The starting design was a 64-residue minibinder, two helices joined by a loop, and it had no reliable placement on its target, a DinB-like domain-containing protein from Bacteria candidate phyla. All structures here were computed, as was every judgment of whether a mutation helped or hurt binding; nothing was measured.

Target sequence: MNTLKILNRGHQSLVDVLNDLPDQNVDRGFVTGSWTVRDIIDHLGIYEDLQLEAFRKFLDPTIATPLLDEKARGSFSEFNQKQWEKDRSQDWKEVFGRYAAAHAGLEEIIEKISPELLAKQNASQWYGEGCSLEDIIAFNFGHKKHHTAQIKLFRQRNKI

Starting design: MTKKEINKLLAEQTIARLDRGIAISTKILDDKNGKYADDEQFRQALRGVLAIYKEAREETAAAQ

Modelled complex:
């Protein structure tokens, strides 16, 4: 399935860039803006959960979507700040565990949806008109690759 | 279908998905009056995503 391959490519890029990164380095230094490695992984985990909510709502429109609802109330920047404040007390294992669980949830739900339904236009309001579930996974890929590149440069710059 | 014909079809499907991502991202970035017009953190991230889409599209097309 091409959609699952795209998701797993982004995921693998993230796993590879974190390979052999010592745990003490996830909180040391800013990768981008005021975000550490831990903050970026928390941010990616939040978006994995957001995207899982969008997929679940497509299959069952009656479910609650608290993350999507919160994001819809403001800008991406406002949403990101609120989630960062909310998650500040979580340790690295909690942060990565949440990301990994959300990623596994996306893998599982994508396998249950036919290619025709994954490609269906206007299946979600993630970015507006013409947004399919596949479009959400294309964003997921680009989003993970974007932050993976930032972490890679941070590691090179700091020789870690 | 031959293996070569299958691979070409899969590449065409990949290009179509990337083109949708490019179109959506470009539309959001060009919209000076939209919800995201003043959200520079998001716009900067989306420009990075857009560059990745374009690079992946070029690589996919060149392999054909």
């Amino acid at each position: 399935m091409n959609t699952l391959k795209i998701l797993n490519r982004g995921h693998q890029s993230l796993v590879d860039v974190l390979n052999d990164l010592p745990d003490q380095n996830v909180d040391r230094g800013f990768v981008t803006g005021s975000w550490t490695v831990r903050d970026i992984i928390d941010h990616l985990g939040i978006y994995e959960d957001l995207q899982l909510e969008a997929f679940r709502k497509f299959l069952d429109p009656t479910i609650a979507t608290p993350l999507l609802d919160e994001k819809a109330r403001g800008s991406f920047s406002e949403f990101n700040q609120k989630q960062w404040e909310k998650d500040r007390s979580q340790d690295w294992k909690e942060v990565f565990g949440r990301y990994a669980a959300a990623h596994a949830g996306l893998e599982e739900i994508i396998e249950k949806i036919s290619p025709e339904l994954l490609a269906k236009q206007n299946a979600s309001q993630w970015y507006g008109e013409g947004c399919s579930l596949e479009d959400i996974i294309a964003f997921n890929f680009g989003h993970k690759k974007h932050h993976t590149a930032q972490i890679k440069l941070f590691r090179q710059r700091n020789k870690i | 279908m031959t293996k070569k014909e299958i691979n070409k079809l899969l590449a065409e499907q990949t290009i179509a998905r990337l083109d949708r991502g490019i179109a959506i991202s470009t539309k959001i970035l060009d919209d000076k009056n939209g919800k995201y017009a003043d959200d520079e953190q998001f716009r900067q991230a989306l420009r990075g995503v857009l560059a990745i889409y374009k690079e992946a599209r070029e690589e996919t097309a060149a392999a054909q």

Introduced into the binder, V49L gave a lower predicted affinity. The mutation lengthened a hydrophobic side chain in the second helix, but neither form settled convincingly on the target, so no contact could account for the difference.

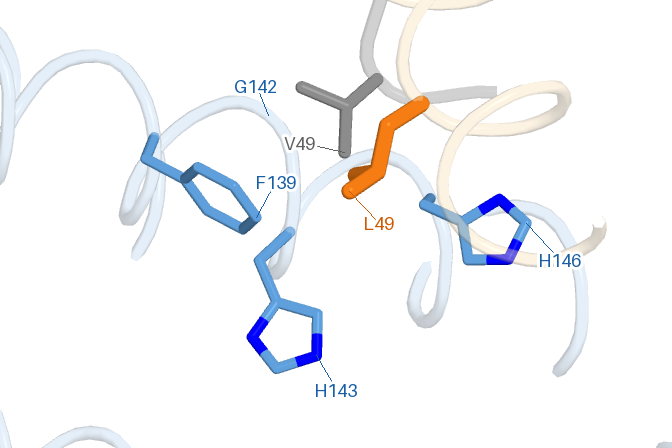
V49L beside target Phe139, Gly142, His143 and His146, with the old side chain in gray, the new one in orange and target residues in blue. Dashes in these pictures mark polar contacts in a single prediction; a bond that most other predictions lack is treated as absent in the text.

Introducing R17I raised the predicted affinity greatly. The binder now took up a defined position, with Ile17 in the first helix packed against target Ile6 and Glu134. Removing a long, charged arginine may have mattered more than anything isoleucine added. This became the best design so far.

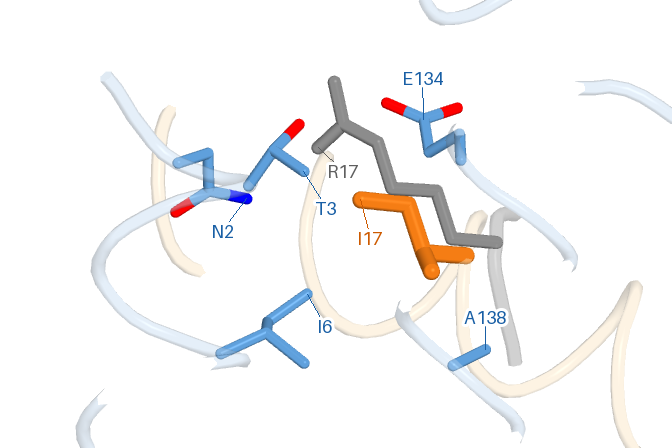
R17I near target Asn2, Thr3, Ile6, Glu134 and Ala138.

Carrying R20T, F42W and I52G, the binder formed a much weaker predicted interaction than the best design so far, and its placement became uncertain. Binder Arg20 had hydrogen-bonded to target Gln121 and formed a salt bridge with Asp135. Binder Phe42 had rested on target Phe76, and Ile52 on target Phe141, Gly142 and Lys145. Losing a charge, enlarging a ring or removing a side chain could each have been responsible.

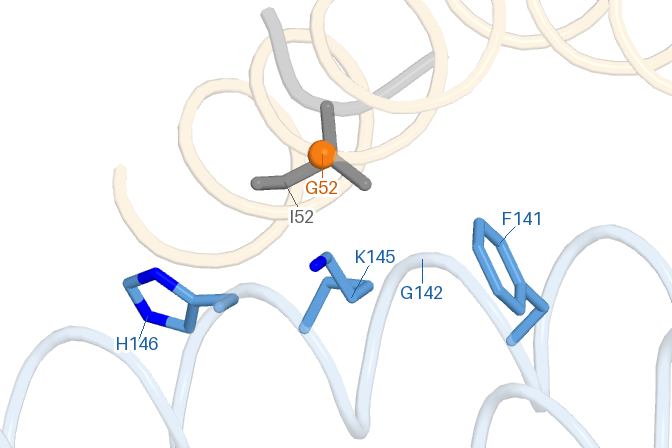
I52G with target Phe141, Gly142, Lys145 and His146.

Given V49T, binding was expected to diminish. Binder Val49 had packed against target Phe139 and Gly142, whereas threonine kept only Gly142, which binder Tyr53 now also touched. Threonine has nearly the shape of valine, so its polar hydroxyl was probably a poorer neighbor for the Phe139 ring in this design.

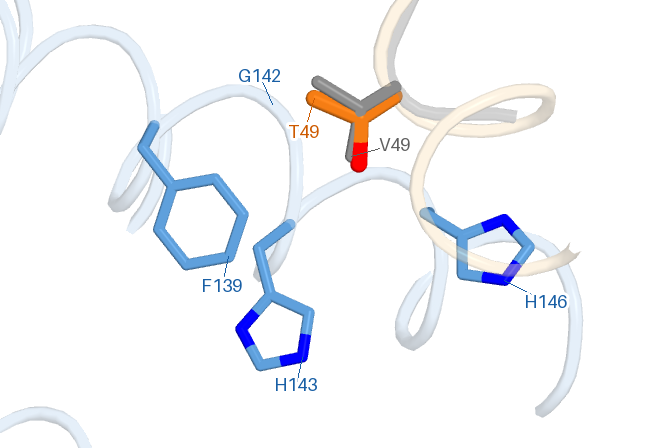
V49T with target Phe139, Gly142, His143 and His146.

When the binder took on F42Y and Y53M, its predicted engagement was severely impaired. Tyr42 still lay against target Phe76. Met53, in the second helix, kept the packing on target Ala138 but lost tyrosine's hydrogen bonds to the backbone of Ala138 and Phe139, while binder Val49 picked up target His143. The added hydroxyl at 42 and the missing ring at 53 were both plausible costs.

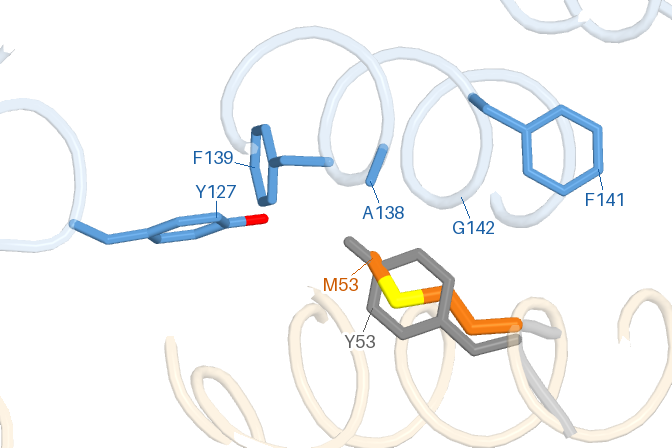
Y53M among target Tyr127, Ala138, Phe139, Phe141 and Gly142.

I24R, F42E and G48V together were predicted to weaken binding sharply, and left no dependable pose. Binder Ile24 had packed on target Tyr127 and Asp135, Phe42 had met target Phe76, and Gly48 had only grazed target His146. The variant put charges at two packing positions and added bulk near the histidine, so no single cause could be picked out.

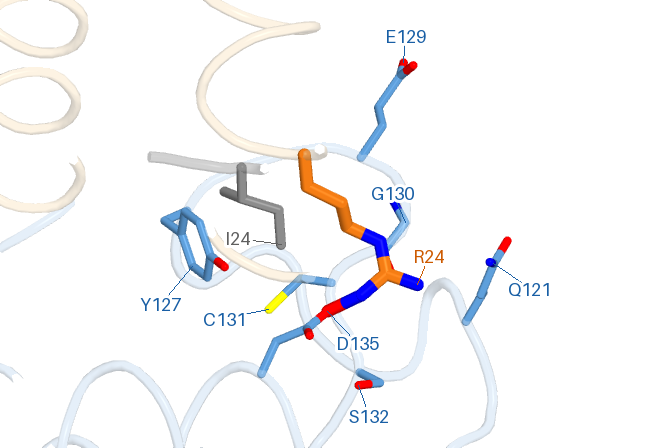
I24R near target Gln121, Tyr127, Glu129, Ser132 and Asp135.

Introduced together, I24T, I52V and Y53F gave an improved predicted affinity. Binder Thr24 lay against target Glu129 and Phe139 instead of Tyr127 and Asp135. Val52 kept isoleucine's partners and added target His146. Phe53 gave up the backbone hydrogen bonds but packed on both target Ala138 and Phe139.

In the first helix, Arg20 gained a salt bridge to target Glu134 and traded its hydrogen bond to Gln121 for packing. Binder Lys27 reached target Glu129, and binder Leu18 left target Phe141. Three slightly smaller side chains may have let the helices seat better, though none could be credited alone. All three were carried forward in the new best design so far.

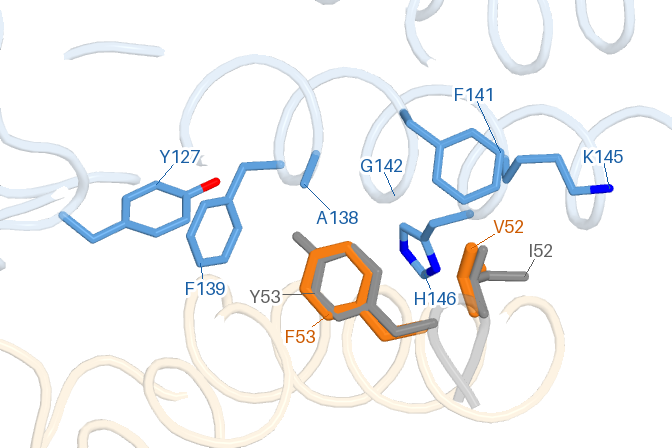
I52V and Y53F with target Tyr127, Ala138, Phe139, Phe141, Gly142, Lys145 and His146.

Introducing F42Y by itself lowered the predicted affinity. Both rings packed against target Phe76 and Tyr127, so the contacts did not explain the drop. Possibly the hydroxyl was partly buried among these aromatic residues without a hydrogen-bond partner.

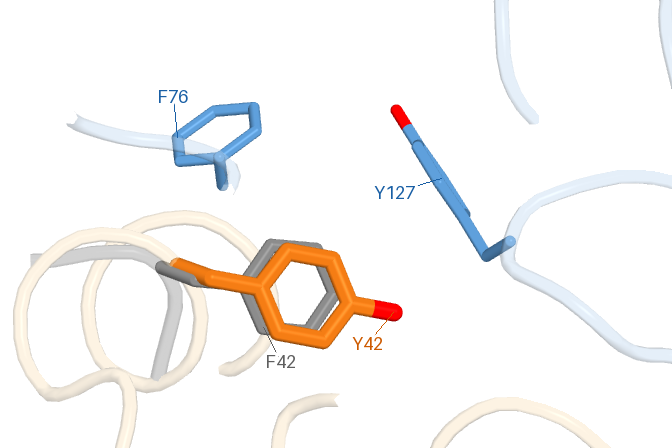
F42Y with target Phe76 and Tyr127.

Carrying N7K and A56Q, the binder roughly matched the best design so far in predicted binding. Neither asparagine nor lysine at position 7 made lasting contact with the target. Gln56, late in the second helix, packed on target Phe141 as alanine had, suggesting room for a longer side chain. Binder Ile17 lost touch with target Ile6. Neither mutation was kept.

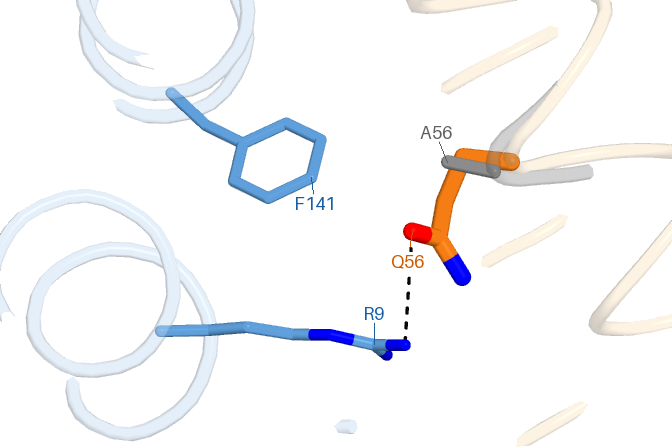
A56Q near target Arg9 and Phe141.

Given I17L, binding was expected to stay about the same. Leucine left target Ile6, kept Glu134 and added Asp135 and Ala138. Binder Leu10 lost a backbone hydrogen bond to target Asn2, and Arg20 its packing on target Gln121. Position 17 seemed not to need one particular shape, and isoleucine stayed.

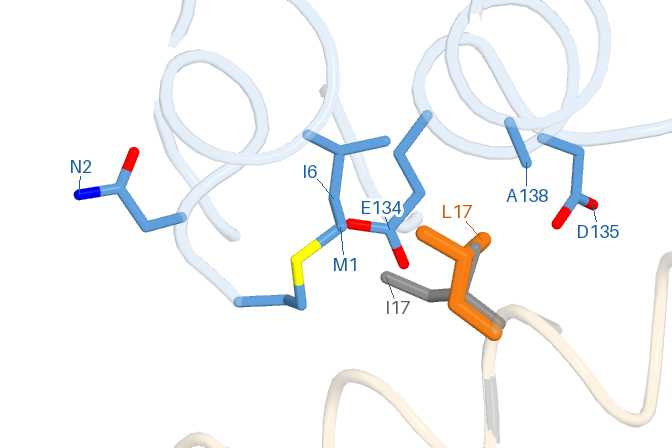
I17L among target Met1, Asn2, Ile6, Glu134, Asp135 and Ala138.

With V49T, V52A and A56D, the binder's predicted engagement was preserved. Thr49 again lost target Phe139, and Ala52 retained only target Lys145, although binder Phe53 gained target Phe141. Asp56 stayed against Phe141 and formed a salt bridge with target Arg9, which binder Glu59 gave up. Since V49T alone had hurt an earlier design, either these new contacts or the intervening mutations may have offset it. The variant was not carried forward.

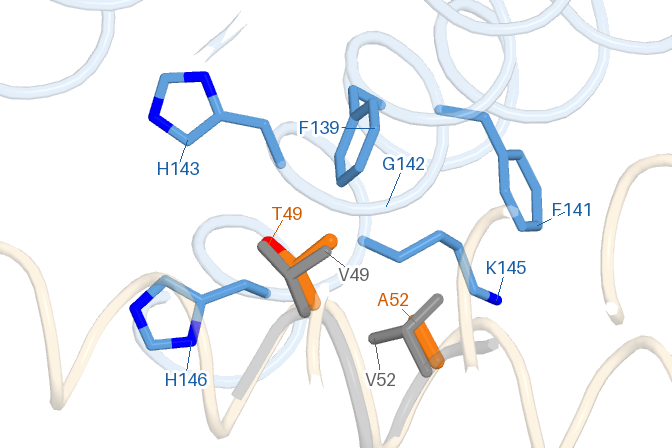
V52A and V49T with target Phe139, Phe141, Gly142, His143, Lys145 and His146.

I28T, D39L and A45Q were predicted to impair binding heavily, and the binder could no longer be placed reliably. Binder Ile28 had packed on target Tyr127 and Glu129. Asp39, in the loop, had hydrogen-bonded to the backbone of target Phe76, something a leucine side chain cannot do. Ala45 had only brushed target Phe76 and His146, where glutamine may have been too large. Their separate shares were unknown.

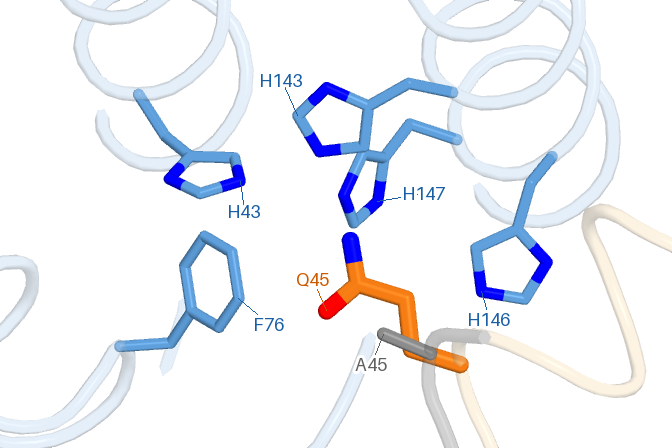
A45Q near target His43, Phe76, His143, His146 and His147.

Introduced alone, A45P gave a reduced predicted affinity. Proline kept the faint contact with target His146 and lost the one with Phe76. That loss looked minor, and a likelier cause was strain in the binder's second helix, since proline cannot donate a backbone hydrogen bond.

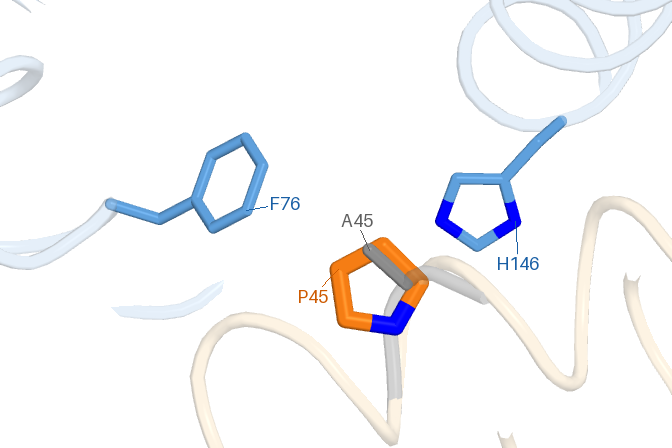
A45P with target Phe76 and His146.

Introducing L10E and A45T raised the predicted affinity. In the first helix, Glu10 kept the backbone hydrogen bond to target Asn2 and exchanged leucine's packing on that residue for a salt bridge with target Lys5. Thr45 lightly touched target Phe76, His146 and now His143. The charge pair was the more obvious explanation, but neither mutation was tested alone. Both were kept in the new best design so far.

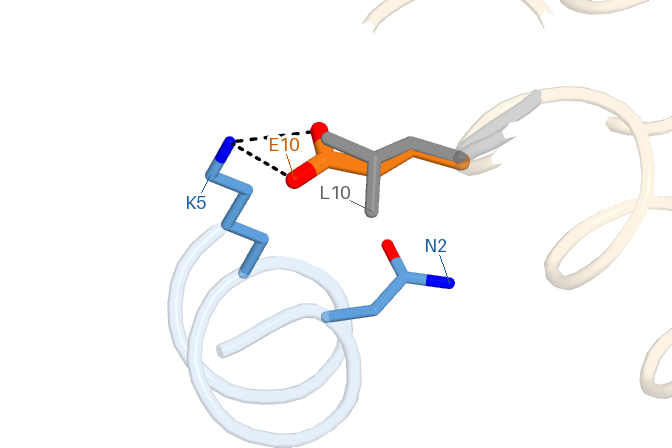
L10E with target Asn2 and Lys5.

Carrying D39N and E59M, the binder formed a weaker predicted interaction. Asp39 had packed on target Phe76 and hydrogen-bonded to the backbone of Phe76 and Ser77, as well as to the Ser77 side chain. Asparagine kept only the last of these. Neighboring binder Gln41 lost its packing on Ser77 and its hydrogen bond to target Asn80, while Met59 could not replace glutamate's salt bridge with target Arg9. Either lost carboxylate could have contributed.

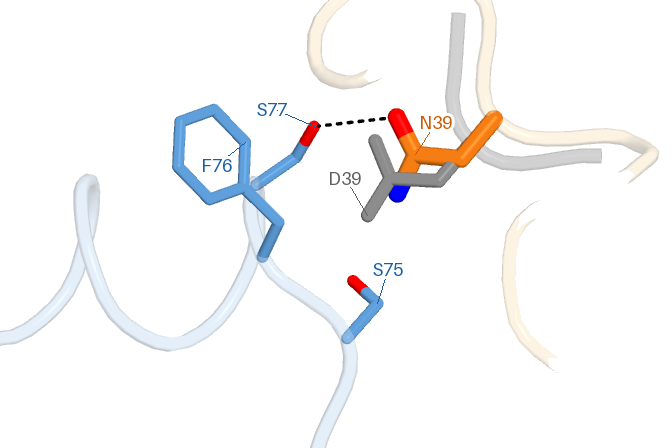
D39N beside target Ser75, Phe76 and Ser77.

Given K35M, binding was expected to be essentially unaltered. Lys35, in the binder's loop, had hydrogen-bonded to the backbone of target Ala72, whereas methionine found no stable partner. Binder Val49 also slipped off target Phe139. The lysine's bond was probably worth little, as is common for flexible surface side chains, but Lys35 was retained.

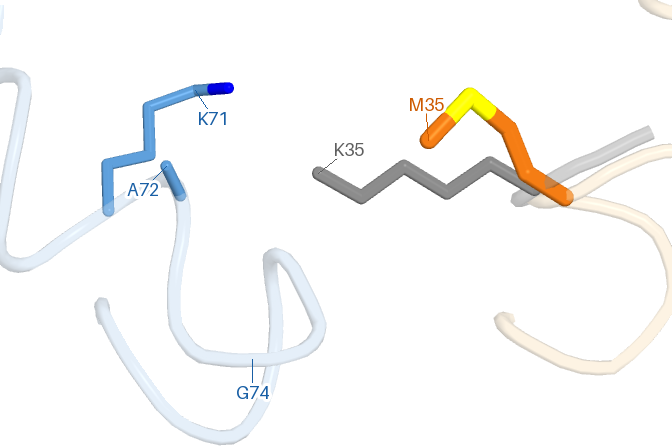
K35M near target Lys71, Ala72 and Gly74.

When the binder took on L46F, its predicted engagement changed little. The larger side chain in the second helix kept target Tyr127 and also reached Phe139. Binder Tyr36 and Asp39 gained contacts with target Ser75, and Asp39 packed on Ser77. The aromatic surroundings appeared to accept another ring without rewarding it, and Leu46 stayed.

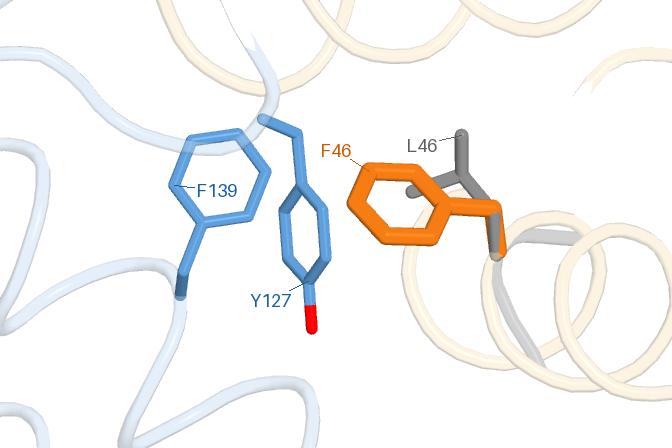
L46F with target Tyr127 and Phe139.

R20N, K35W and L46F together were predicted to impair binding. Asn20 made a hydrogen bond to target Asp135 in place of arginine's salt bridges with Glu134 and Asp135 and its packing on Gln121. Trp35 abandoned target Ala72 for Tyr127 and Gly128, and Phe46 again met Tyr127 and Phe139. Binder Thr24 and Ile28 both lost target Glu129, despite new contacts elsewhere with target Asn2 and Ser75. As L46F alone had been neutral, the lost charge or the bulky tryptophan was the likelier cause.

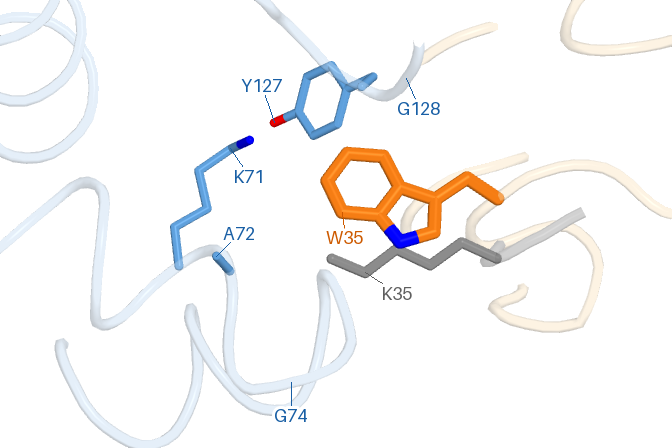
K35W among target Lys71, Ala72, Gly74, Tyr127 and Gly128.

Introduced into the binder, I17G left the predicted affinity about the same. Isoleucine had packed on target Glu134, while glycine only skimmed target Met1. Binder Glu10 gained packing on target Asn2 and Lys5, and Val49 on His143, but Thr14 lost its hydrogen bond to Asn2. Tolerance of glycine suggested that the large gain from R17I had come mainly from removing arginine. The mutation was not kept.

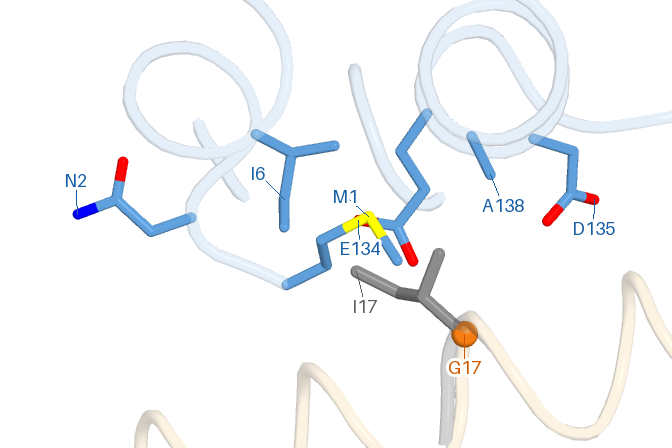
I17G with target Met1, Asn2, Ile6, Glu134, Asp135 and Ala138.

The best design overall carried L10E, R17I, I24T, A45T, I52V and Y53F. It had a confidently modelled interface and was predicted to bind far better than the starting design.

Final design: MTKKEINKLEAEQTIAILDRGIATSTKILDDKNGKYADDEQFRQTLRGVLAVFKEAREETAAAQ

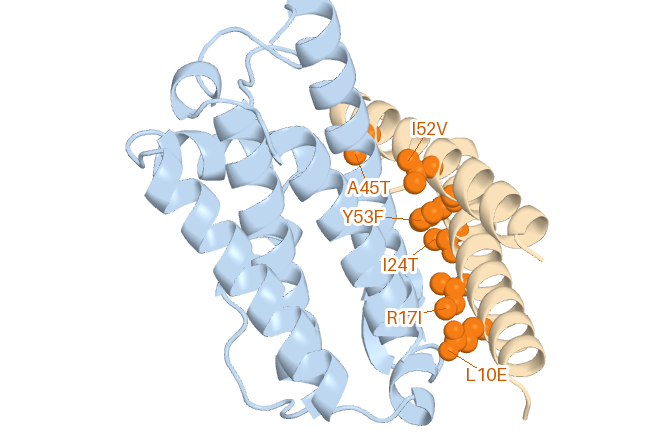
The whole final complex, with the target in pale blue, the binder in pale orange and the side chains that differ from the start as orange spheres.

For this target, the predictions favor a largely nonpolar second helix. Phenylalanine at binder position 42 meets target Phe76 and Tyr127, with leucine or phenylalanine at 46 beside Tyr127. Val49, Val52 and Phe53 cover the target helix from Ala138 to His146, though smaller or more polar residues at 49 and 52 were tolerated alongside Asp56.

Around this core, the favored designs pair binder Glu10 with target Lys5, Arg20 with Glu134 and Asp135, Lys27 with Glu129, and an acid at 59 or 56 with Arg9. Binder Thr24 and Ile28 pack on target Glu129, while Asp39 and Gln41 hydrogen-bond to target Phe76, Ser77 and Asn80. Support for most of these comes from combined mutations or from contacts alone.

Binder position 17 accepts isoleucine, leucine or glycine, and positions 7, 35 and 56 allow some variety. The predictions argue against arginine at 17, tyrosine at 42, proline at 45 and a lone change of Val49 to leucine or threonine, and less directly against removing the charges at 20, 39 and 59.